# Antibody Fv replacements against a DUF1330 domain-containing protein

The target is a DUF1330 domain-containing protein from Sphingomonadales.

Target sequence: MTAYLIVTARIDDPDAFAAYVEAVQPLIAEHGGKLVGRGTPPVVLEGDWPWHTVGVLTFPSMEAAERFWHSPEYVEVKKLREGNSQFQVLLAQANA

Starting Fv, numbered sequentially along each chain: VH: QVQLQQSRAELARPGASVKMSCKASGYNSNKYGKQWVKQRPGQALEWIGYIVPVIGFTKNNQKFKDKATLTADKSSSTAYMQLSSLTSDDSAVYYCARSHSLKTYWGQGTTLTVSS VL: DIVLTQSPAILSVTPGDSVSLSCRASQSINDYLHWYQQRSHESPRLLITYESNLNSGIPSRFSGNGSGTDFTLNINSVETEDFGMYFCQQSGYFPYTFGGGTKLEIK

The predicted pose of the binder on its target:
């Protein structure tokens, strides 16, 4: 079942964030992940939404997404966004 | 203004090692990836590897696993590549480049000549 | 490793001609494809990022398009400074890989 990794973020240093995005992409791809939306500011249709960036990735399974998230390489690359952005990340499985 | 200044041309004997440098100026270089690229005369570019100094992350092309070692000195904003066990096939121009997708800056290249 | 196949290997044109250069990937790399120009004895120069985004300072006569495996660099009305080598690079998978290049030369 396709899994969705949903990222919302506030980016304090756009150049540092771009460095993170560049480094993380091949790691995502190694685990079968695909970025389906990037960098477009969301349009808020209802409610209060404080995040300026939304990213959506797909993975072939929950297991693939979790393997990516916990991989030693991702744990290292994730440090590129620490201290220069605020992230919230959800992992959800698509319904059959 | 971003600049990548690479070390001077090298002349080496087969079997030796050389260490090339790539010094960044005009920005905080340690948080950006640096890629290293080989180009033999009249040939295509080959990617050697990638280093992100601030986090100590490296990724080497398997082809160069035993040939090239990537390191960095964060205090001097300098990335290094050491080539070992040199052969005539290592004669090439070696580039460093900032791997930032919004802007990519290339050094001027370091020419290595390996001759007996 | 992702293989990038560039064609043609040599493209001979007269200034003012419009040309298209091809880069084909051995598997889908989405839009993680970049185009470089390299003039004789110079470092590579980034023209296009992520398939179609014109790099700052690059003339608008350059454009790129593609879809996953087949990518094209377009040069409308070639100028004399455009002669040289053109390479594609992918950054979607490690190791990054380059195409073999297309030489754009004067006819």
């Amino acid at each position: 079942m396709t899994a969705y990794l949903i990222v919302t973020a506030r980016i304090d240093d756009p150049d540092a964030f771009a460095a993170y995005v560049e480094a993380v992409q091949p790691l995502i791809a190694e685990h079968g992940g695909k970025l389906v939306g990037r960098g477009t500011p969301p349009v808020v249709l209802e409610g209060d939404w404080p995040w300026h960036t939304v990213g959506v990735l797909t993975f072939p399974s929950m297991e693939a997404a979790e393997r990516f998230w916990h991989s030693p390489e991702y744990v290292e690359v994730k440090k590129l966004r620490e201290g220069n952005s605020q992230f919230q990340v959800l992992l959800a499985q698509a319904n059959a | 203004q971003v600049q990548l200044q690479q070390s001077r041309a090298e002349l080496a004997r087969p079997g030796a090692s050389v260490k090339m440098s790539c010094k960044a100026s005009g920005y905080n270089s340690n948080k950006y990836g640096k890629q290293w690229v080989k180009q033999r005369p009249g040939q295509a570019l080959e990617w050697i590897g990638y280093i992100v100094p601030v986090i100590g992350f490296t990724k080497n092309n398997q082809k160069f696993k035993d040939k090239a070692t990537l390191t960095a000195d964060k205090s001097s904003s300098t990335a290094y590549m050491q080539l070992s066990s040199l052969t005539s096939d290592d004669s090439a121009v070696y580039y460093c480049a900032r791997s930032h997708s919004l802007k990519t800056y290339w050094g001027q290249g370091t020419t290595l000549t390996v001759s007996s | 490793d992702i293989v990038l196949t560039q064609s043609p290997a040599i493209l001979s044109v007269t200034p003012g001609d419009s040309v298209s250069l091809s880069c084909r990937a051995s598997q889908s790399i989405n839009d993680y494809l970049h185009w470089y120009q390299q003039r004789s004895h110079e470092s590579p120069r980034l023209l296009i990022t992520y398939e179609s985004n014109l790099n700052s300072g690059i003339p608008s006569r350059f454009s790129g398009n593609g879809s996953g495996t087949d990518f094209t660099l377009n040069i409308n009305s070639v100028e004399t400074e455009d002669f040289g080598m053109y390479f594609c690079q992918q950054s979607g998978y490690f190791p990054y890989t380059f195409g073999g290049g297309t030489k754009l030369e004067i006819k």

All structures and binding effects here are computed predictions, and experiments might show something different.

## What do light p.Tyr50Leu and p.Phe94Leu do?

They are predicted to impair binding greatly. In the starting design, which is the first parent sequence, light Tyr50 rests against target Arg38 and light Phe94 against target Pro26. Leucine remains hydrophobic but lacks the flat aromatic face that suits arginine and proline. This may explain the loss, although the variant cannot be placed reliably on the target.

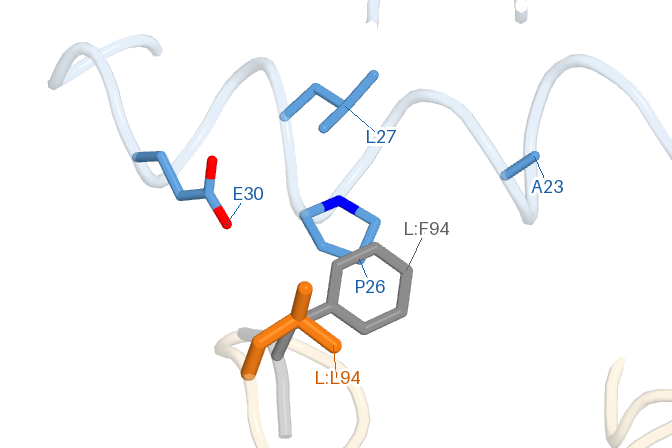
Light p.Phe94Leu is overlaid on the parent pose, with the old side chain gray, the new one orange, and target Ala23, Pro26, Leu27 and Glu30 blue. Dashes in these pictures mark polar contacts in a single prediction; some don't hold up in repeat predictions, and the text doesn't count them.

## How do heavy p.Tyr32Asp and p.Phe57Lys fare with light p.Tyr32Thr and p.Phe94Ile?

This variant is far inferior by the score, and its pose is uncertain. In the parent sequence, heavy Tyr32 meets target Asp15, heavy Phe57 covers target Glu73 and Val77, and light Tyr32 hydrogen-bonds to target Gln25 and Arg38. Removing these rings along with light Phe94 probably strips away much of the packing, and the new aspartate may repel target Asp15.

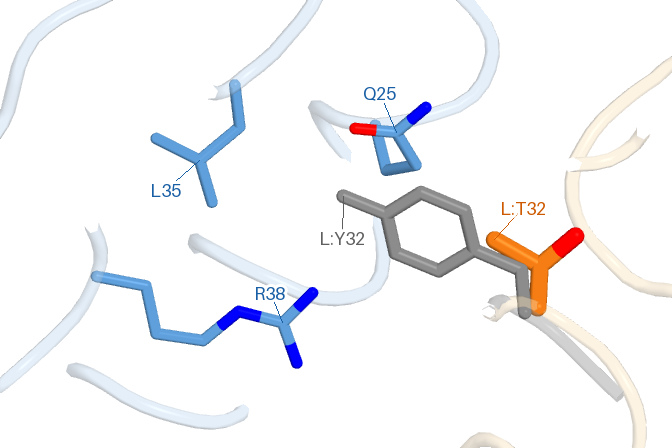
Light p.Tyr32Thr is overlaid on the parent pose near target Gln25, Leu35 and Arg38.

## What follows from heavy p.Lys31Arg with light p.Asp31Leu, p.Tyr50Gln and p.Gly92Asp?

The set is predicted to impair binding severely, and no dependable complex emerges. Arginine could in principle preserve the salt bridge from heavy Lys31 to target Asp13. Target Arg38, however, loses its charge partner, light Asp31, and the neighboring ring of light Tyr50. Aspartate at light 92 also adds charge where glycine only grazes target Gln25, Pro26 and Ala29. Any of these could contribute.

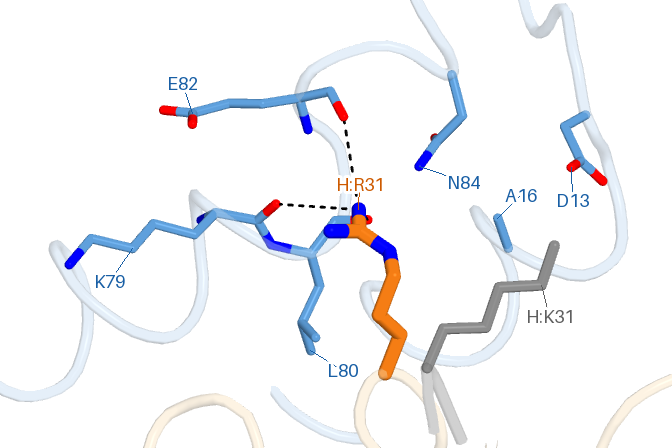
Heavy p.Lys31Arg is shown with target residues including Asp13, Ala16, Lys79 and Leu80.

## What about heavy p.Lys59Gly and p.Ser99Arg with light p.Tyr50Gly and p.Tyr93Val?

By the score, the result is far inferior to the parent sequence. The replacements remove the lysine that pairs with target Glu30 and Glu73, and the light-chain rings lying against target Arg38 and Ala29. Heavy Ser99 only brushes target Glu22. An arginine there might reach that acid, but the new pose is too uncertain to tell.

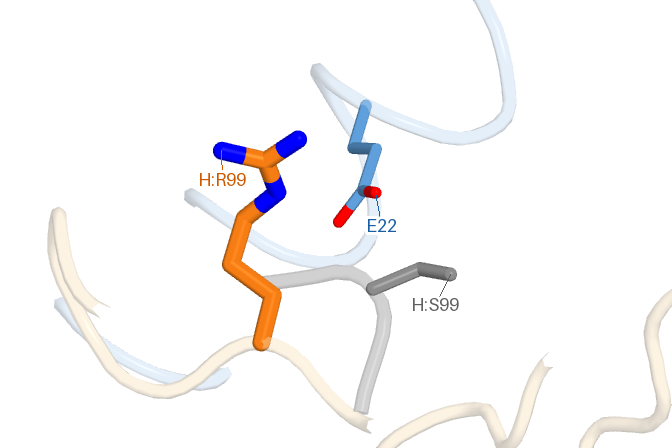
Heavy p.Ser99Arg is superimposed on the parent pose beside target Glu22.

## How does heavy p.Lys59Tyr combine with light p.Tyr96Val?

Together they are predicted to impair binding sharply, leaving no trustworthy pose. Tyrosine cannot reproduce the salt bridges from heavy Lys59 to target Glu30 and Glu73. Light Tyr96 has only marginal contact with target Glu22 and Pro26, but the smaller valine could leave a hollow there. The trial does not separate these possibilities.

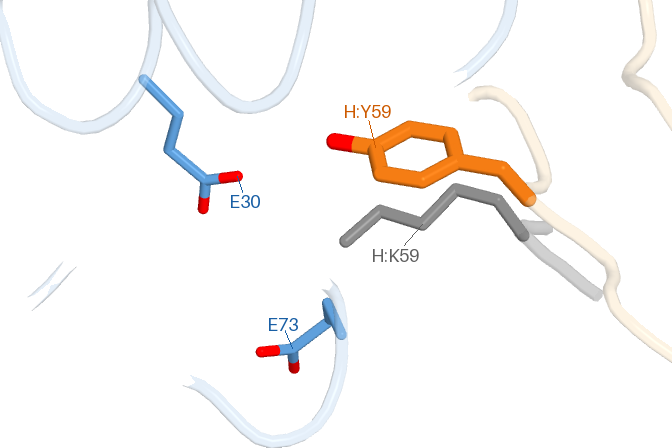
Heavy p.Lys59Tyr appears with target Glu30 and Glu73.

## What comes of heavy p.Val52Ala, p.Ile55Val and p.Phe57Trp with light p.Asp31Gly?

The variant is inferior by the score. Heavy Ala52 and Val55 still reach target Leu80, but position 55 loses target Val77. Heavy Trp57 keeps Val77 and trades target Glu73 for Ala23 and Leu80. Light Gly31 gives up the salt bridge to target Arg38. New hydrogen bonds from heavy Ser101 and light Tyr96 to target Glu22 apparently do not make up for these losses.

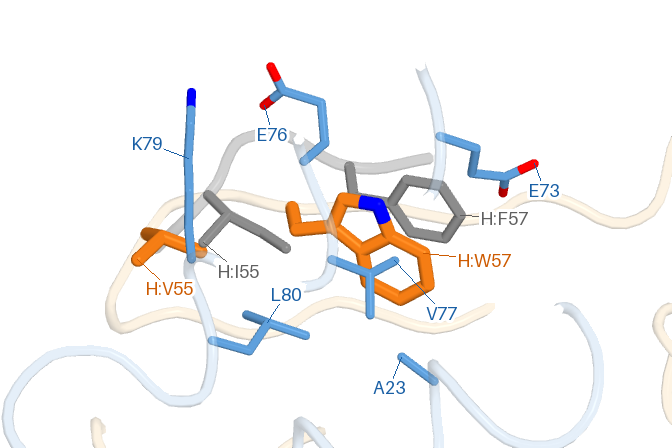
Heavy p.Phe57Trp and p.Ile55Val are drawn with target residues including Ala23, Glu73, Val77 and Leu80.

## What happens with heavy p.Tyr32Phe and light p.Tyr32Thr, p.Tyr93Arg and p.Phe94Ser?

These replacements are predicted to impair binding greatly, and the new contacts cannot be assigned. The heavy-chain change is conservative, retaining a ring at the position facing target Asp15. The light chain loses the aromatic side chains that meet target Gln25, Arg38, Ala29 and Pro26, which seems the likelier cause.

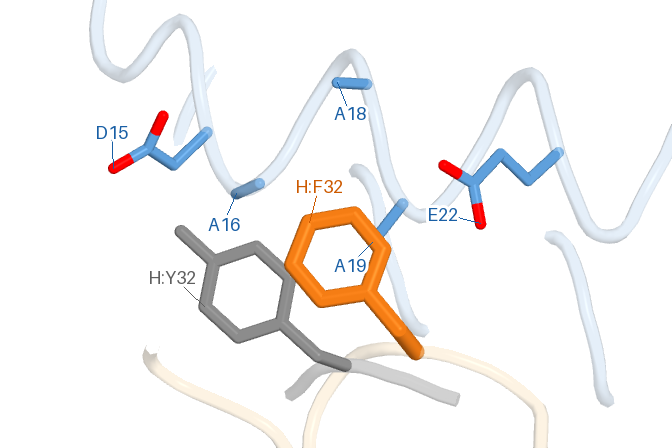
Heavy p.Tyr32Phe is shown near target Asp15, Ala16, Ala18, Ala19 and Glu22.

## What is the effect of heavy p.Val52Gly and p.Lys59Gly?

The pair is far inferior by the score and yields no reliable pose. Glycine offers neither the hydrophobic contact of heavy Val52 with target Leu80 nor the charge that heavy Lys59 presents to target Glu30 and Glu73. It may also make the CDR-H2 loop more flexible.

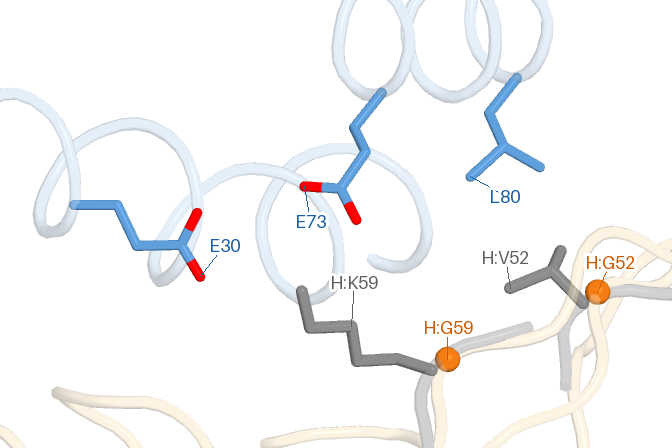
Heavy p.Lys59Gly and p.Val52Gly are overlaid on the parent pose with target Glu30, Glu73 and Leu80.

## How does heavy p.Phe57His fare with light p.Gly92Tyr, p.Tyr93Met and p.Phe94Leu?

The combination is predicted to impair binding severely. Histidine is more polar than the phenylalanine beside target Glu73 and Val77. In the light chain, the rings facing target Ala29 and Pro26 disappear, while a bulky tyrosine takes the place of glycine. A poorer fit is plausible, but the modelled complex is too doubtful to confirm it.

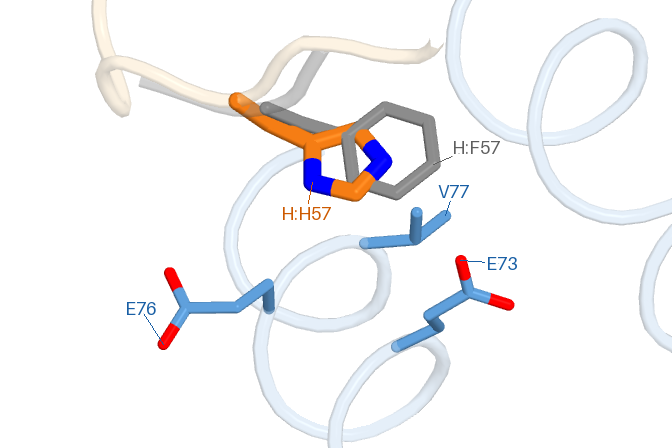
Heavy p.Phe57His is superimposed on the parent pose near target Glu73, Glu76 and Val77.

## What do light p.Asp31Glu, p.Tyr32Asn, p.Tyr50Thr and p.Tyr96Trp do together?

The variant is about level by the score, so the starting design remains the parent sequence. Light Glu31 keeps the salt bridge to target Arg38. Light Asn32 loses the hydrogen bonds to target Gln25 and Arg38, light Thr50 makes no lasting contact, and light Trp96 still only skims target Glu22 and Pro26.

Elsewhere, heavy Tyr50 gains a hydrogen bond to target Glu22, and heavy Phe57 exchanges target Glu73 for Glu76. The rings around target Arg38 thus appear dispensable in this setting, perhaps because the charge pair survives and the new bond compensates.

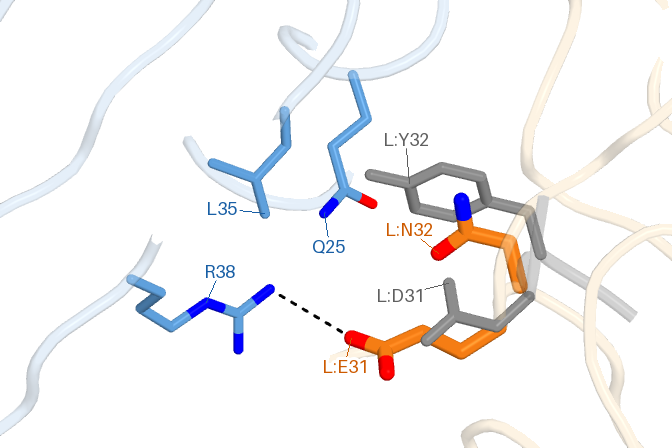
Light p.Tyr32Asn and p.Asp31Glu appear with target Gln25, Leu35 and Arg38.

## What follows from heavy p.Asn30Thr and p.Ser101Glu with light p.Gly92Leu and p.Tyr96Trp?

They are predicted to improve binding, and all four enter the parent sequence. Formerly marginal positions now engage the target. Heavy Glu101 lies against target Ala18 and makes a backbone hydrogen bond to target Glu22, light Leu92 meets target Ala29, and light Trp96 settles against Glu22. Heavy position 30 has no steady contact before or after.

Heavy Tyr32 and Tyr50 gain hydrogen bonds to target Asp15 and Glu22, respectively, and heavy Lys31 now touches Asp15. Meanwhile, heavy Phe57 loses target Glu73 and heavy Lys59 loses its salt bridges. A closer fit along the target's helical surface probably outweighs those losses, though no single replacement can take the credit.

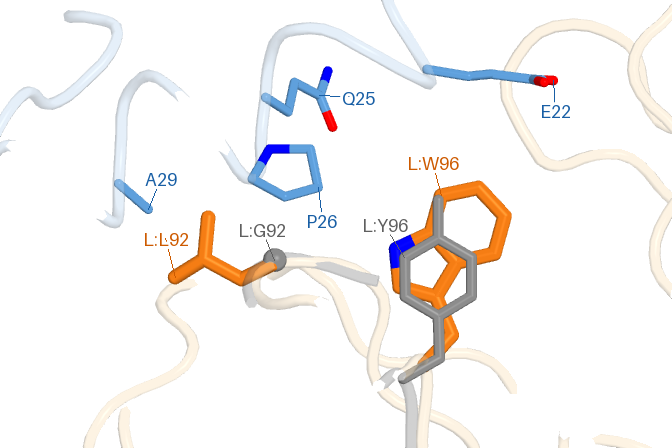
Light p.Gly92Leu and p.Tyr96Trp are shown with target Glu22, Gln25, Pro26 and Ala29.

## How does heavy p.Val52Ile combine with light p.Tyr93Phe?

The variant is superior by the score, and both replacements join the parent sequence. Heavy Ile52 keeps contact with target Leu80 but no longer meets target Ala19, while light Phe93 lies against target Ala29 just as tyrosine does. Both new side chains are more hydrophobic, which may suit these nonpolar partners.

The direct contacts explain little, so neighboring adjustments may matter. Heavy Ile55 regains target Val77, and heavy Phe57 and Lys59 recover target Glu73. In exchange, heavy Phe57 leaves target Ala23, and heavy Ser99 and His100 lose hydrogen bonds to target Glu22 and Asp15, respectively.

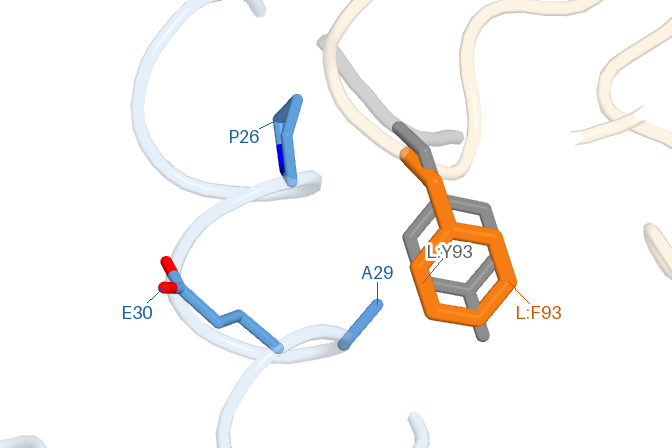
Light p.Tyr93Phe is drawn beside target Pro26, Ala29 and Glu30.

## What about heavy p.Lys31Ser, p.Tyr50Leu and p.Leu102Ile with light p.Tyr32Asn?

This set is predicted to impair binding greatly. In the parent sequence, heavy Lys31 pairs with target Asp13 and touches Ala16, while heavy Tyr50 and the backbone of heavy Leu102 hydrogen-bond to target Glu22. The pose shifts, and none of their replacements holds a steady contact. Light Asn32 keeps a hydrogen bond to target Gln25, but light Trp96 loses target Pro26. A new bond from heavy Ser99 to target Glu22 seems too little to compensate.

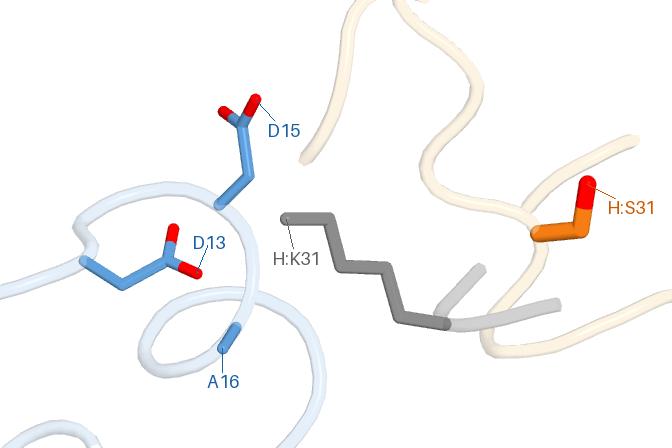
Heavy p.Lys31Ser appears with target Asp13, Asp15 and Ala16.

## What is the effect of heavy p.Gly56Asp with light p.Tyr32Asn?

By the score, the pair is inferior. Heavy position 56 has no stable target contact in either form. Light Asn32 preserves the hydrogen bond to target Gln25 but not the ring's packing against it, and light Trp96 again loses target Pro26. That lost packing may matter in this parent sequence. However, asparagine is tolerated in an earlier combination, and replacing the heavy-chain glycine could strain its loop.

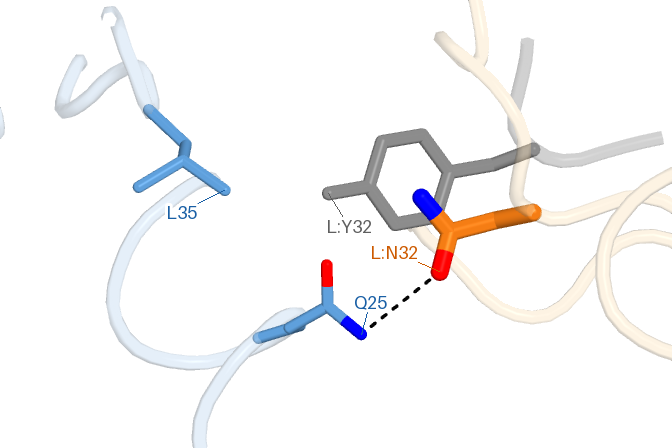
Light p.Tyr32Asn is shown near target Gln25 and Leu35.

## What comes of heavy p.Gly33Leu with light p.Ser91Arg?

They are predicted to impair binding. Both original residues scarcely reach the target, whereas heavy Leu33 presses against target Glu22 and light Arg91 forms a salt bridge with it. Heavy Lys31 also gains packing against target Asp13. Yet heavy Tyr50 loses its hydrogen bond to Glu22, and heavy Ile55 loses target Val77. The larger side chains may crowd a site that is already well fitted.

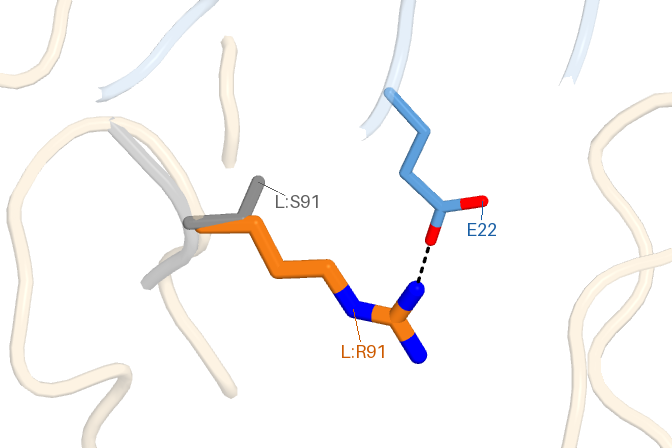
Light p.Ser91Arg is drawn with target Glu22.

## How do heavy p.Lys31Ser, p.Tyr32Asp and p.Phe57Tyr fare with light p.Asp31Lys?

The variant is far inferior by the score, with no credible pose. Charge mismatch is a likely reason. Heavy Ser31 cannot form the salt bridge to target Asp13, heavy Asp32 puts an acid where tyrosine hydrogen-bonds to target Asp15, and light Lys31 reverses the charge facing target Arg38. Heavy Tyr57 also adds a hydroxyl to the ring beside target Glu73 and Val77, with an unknown effect of its own.

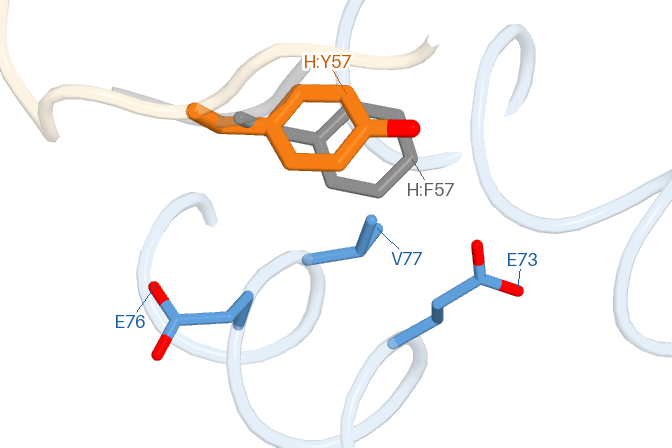
Heavy p.Phe57Tyr is overlaid on the parent pose with target Glu73, Glu76 and Val77.

## Which design is best overall, and what does this target want?

The best design carries heavy p.Asn30Thr, p.Val52Ile and p.Ser101Glu with light p.Gly92Leu, p.Tyr93Phe and p.Tyr96Trp. It is far superior to the start by the score, and its interface is modelled with confidence.

Final sequence: VH: QVQLQQSRAELARPGASVKMSCKASGYNSTKYGKQWVKQRPGQALEWIGYIIPVIGFTKNNQKFKDKATLTADKSSSTAYMQLSSLTSDDSAVYYCARSHELKTYWGQGTTLTVSS VL: DIVLTQSPAILSVTPGDSVSLSCRASQSINDYLHWYQQRSHESPRLLITYESNLNSGIPSRFSGNGSGTDFTLNINSVETEDFGMYFCQQSLFFPWTFGGGTKLEIK

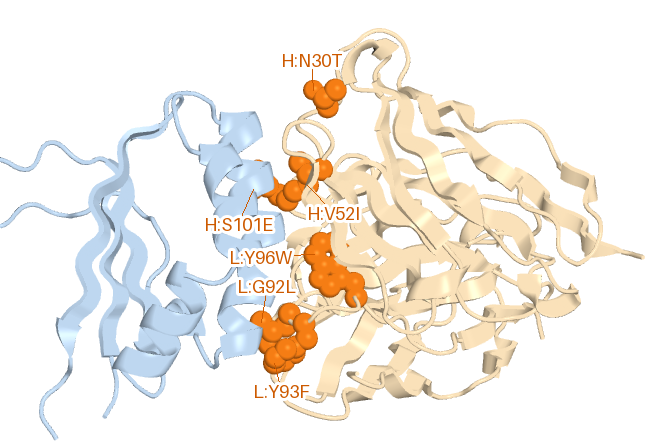
The whole final complex shows the target in pale blue and the binder in pale orange, with side chains that differ from the start as orange spheres.

The predictions favor a close fit along the target's helical surface from Ala18 to Ala29. Target Glu22 is central, receiving hydrogen bonds from heavy Tyr50 and the backbone of heavy Glu101 and Leu102, with light Trp96 alongside. Hydrophobic light Leu92, Phe93 and Phe94 cover target Gln25, Pro26 and Ala29, and light Tyr32 offers Gln25 both a ring and a hydrogen bond. Nonpolar heavy Ile52, Ile55 and Phe57 suit the patch around target Val77 and Leu80.

At the edges, the predictions favor complementary partners: heavy Lys31 for target Asp13, heavy Tyr32 for target Asp15, an acid at light 31 for target Arg38, and heavy Lys59 near target Glu73, although that last salt bridge comes and goes. They disfavor like charges facing each other, smaller side chains in CDR-H2, loss of the ring at light 94, and added bulk at heavy 33 and light 91 together. Because every trial combines replacements, these preferences for single positions remain inferences.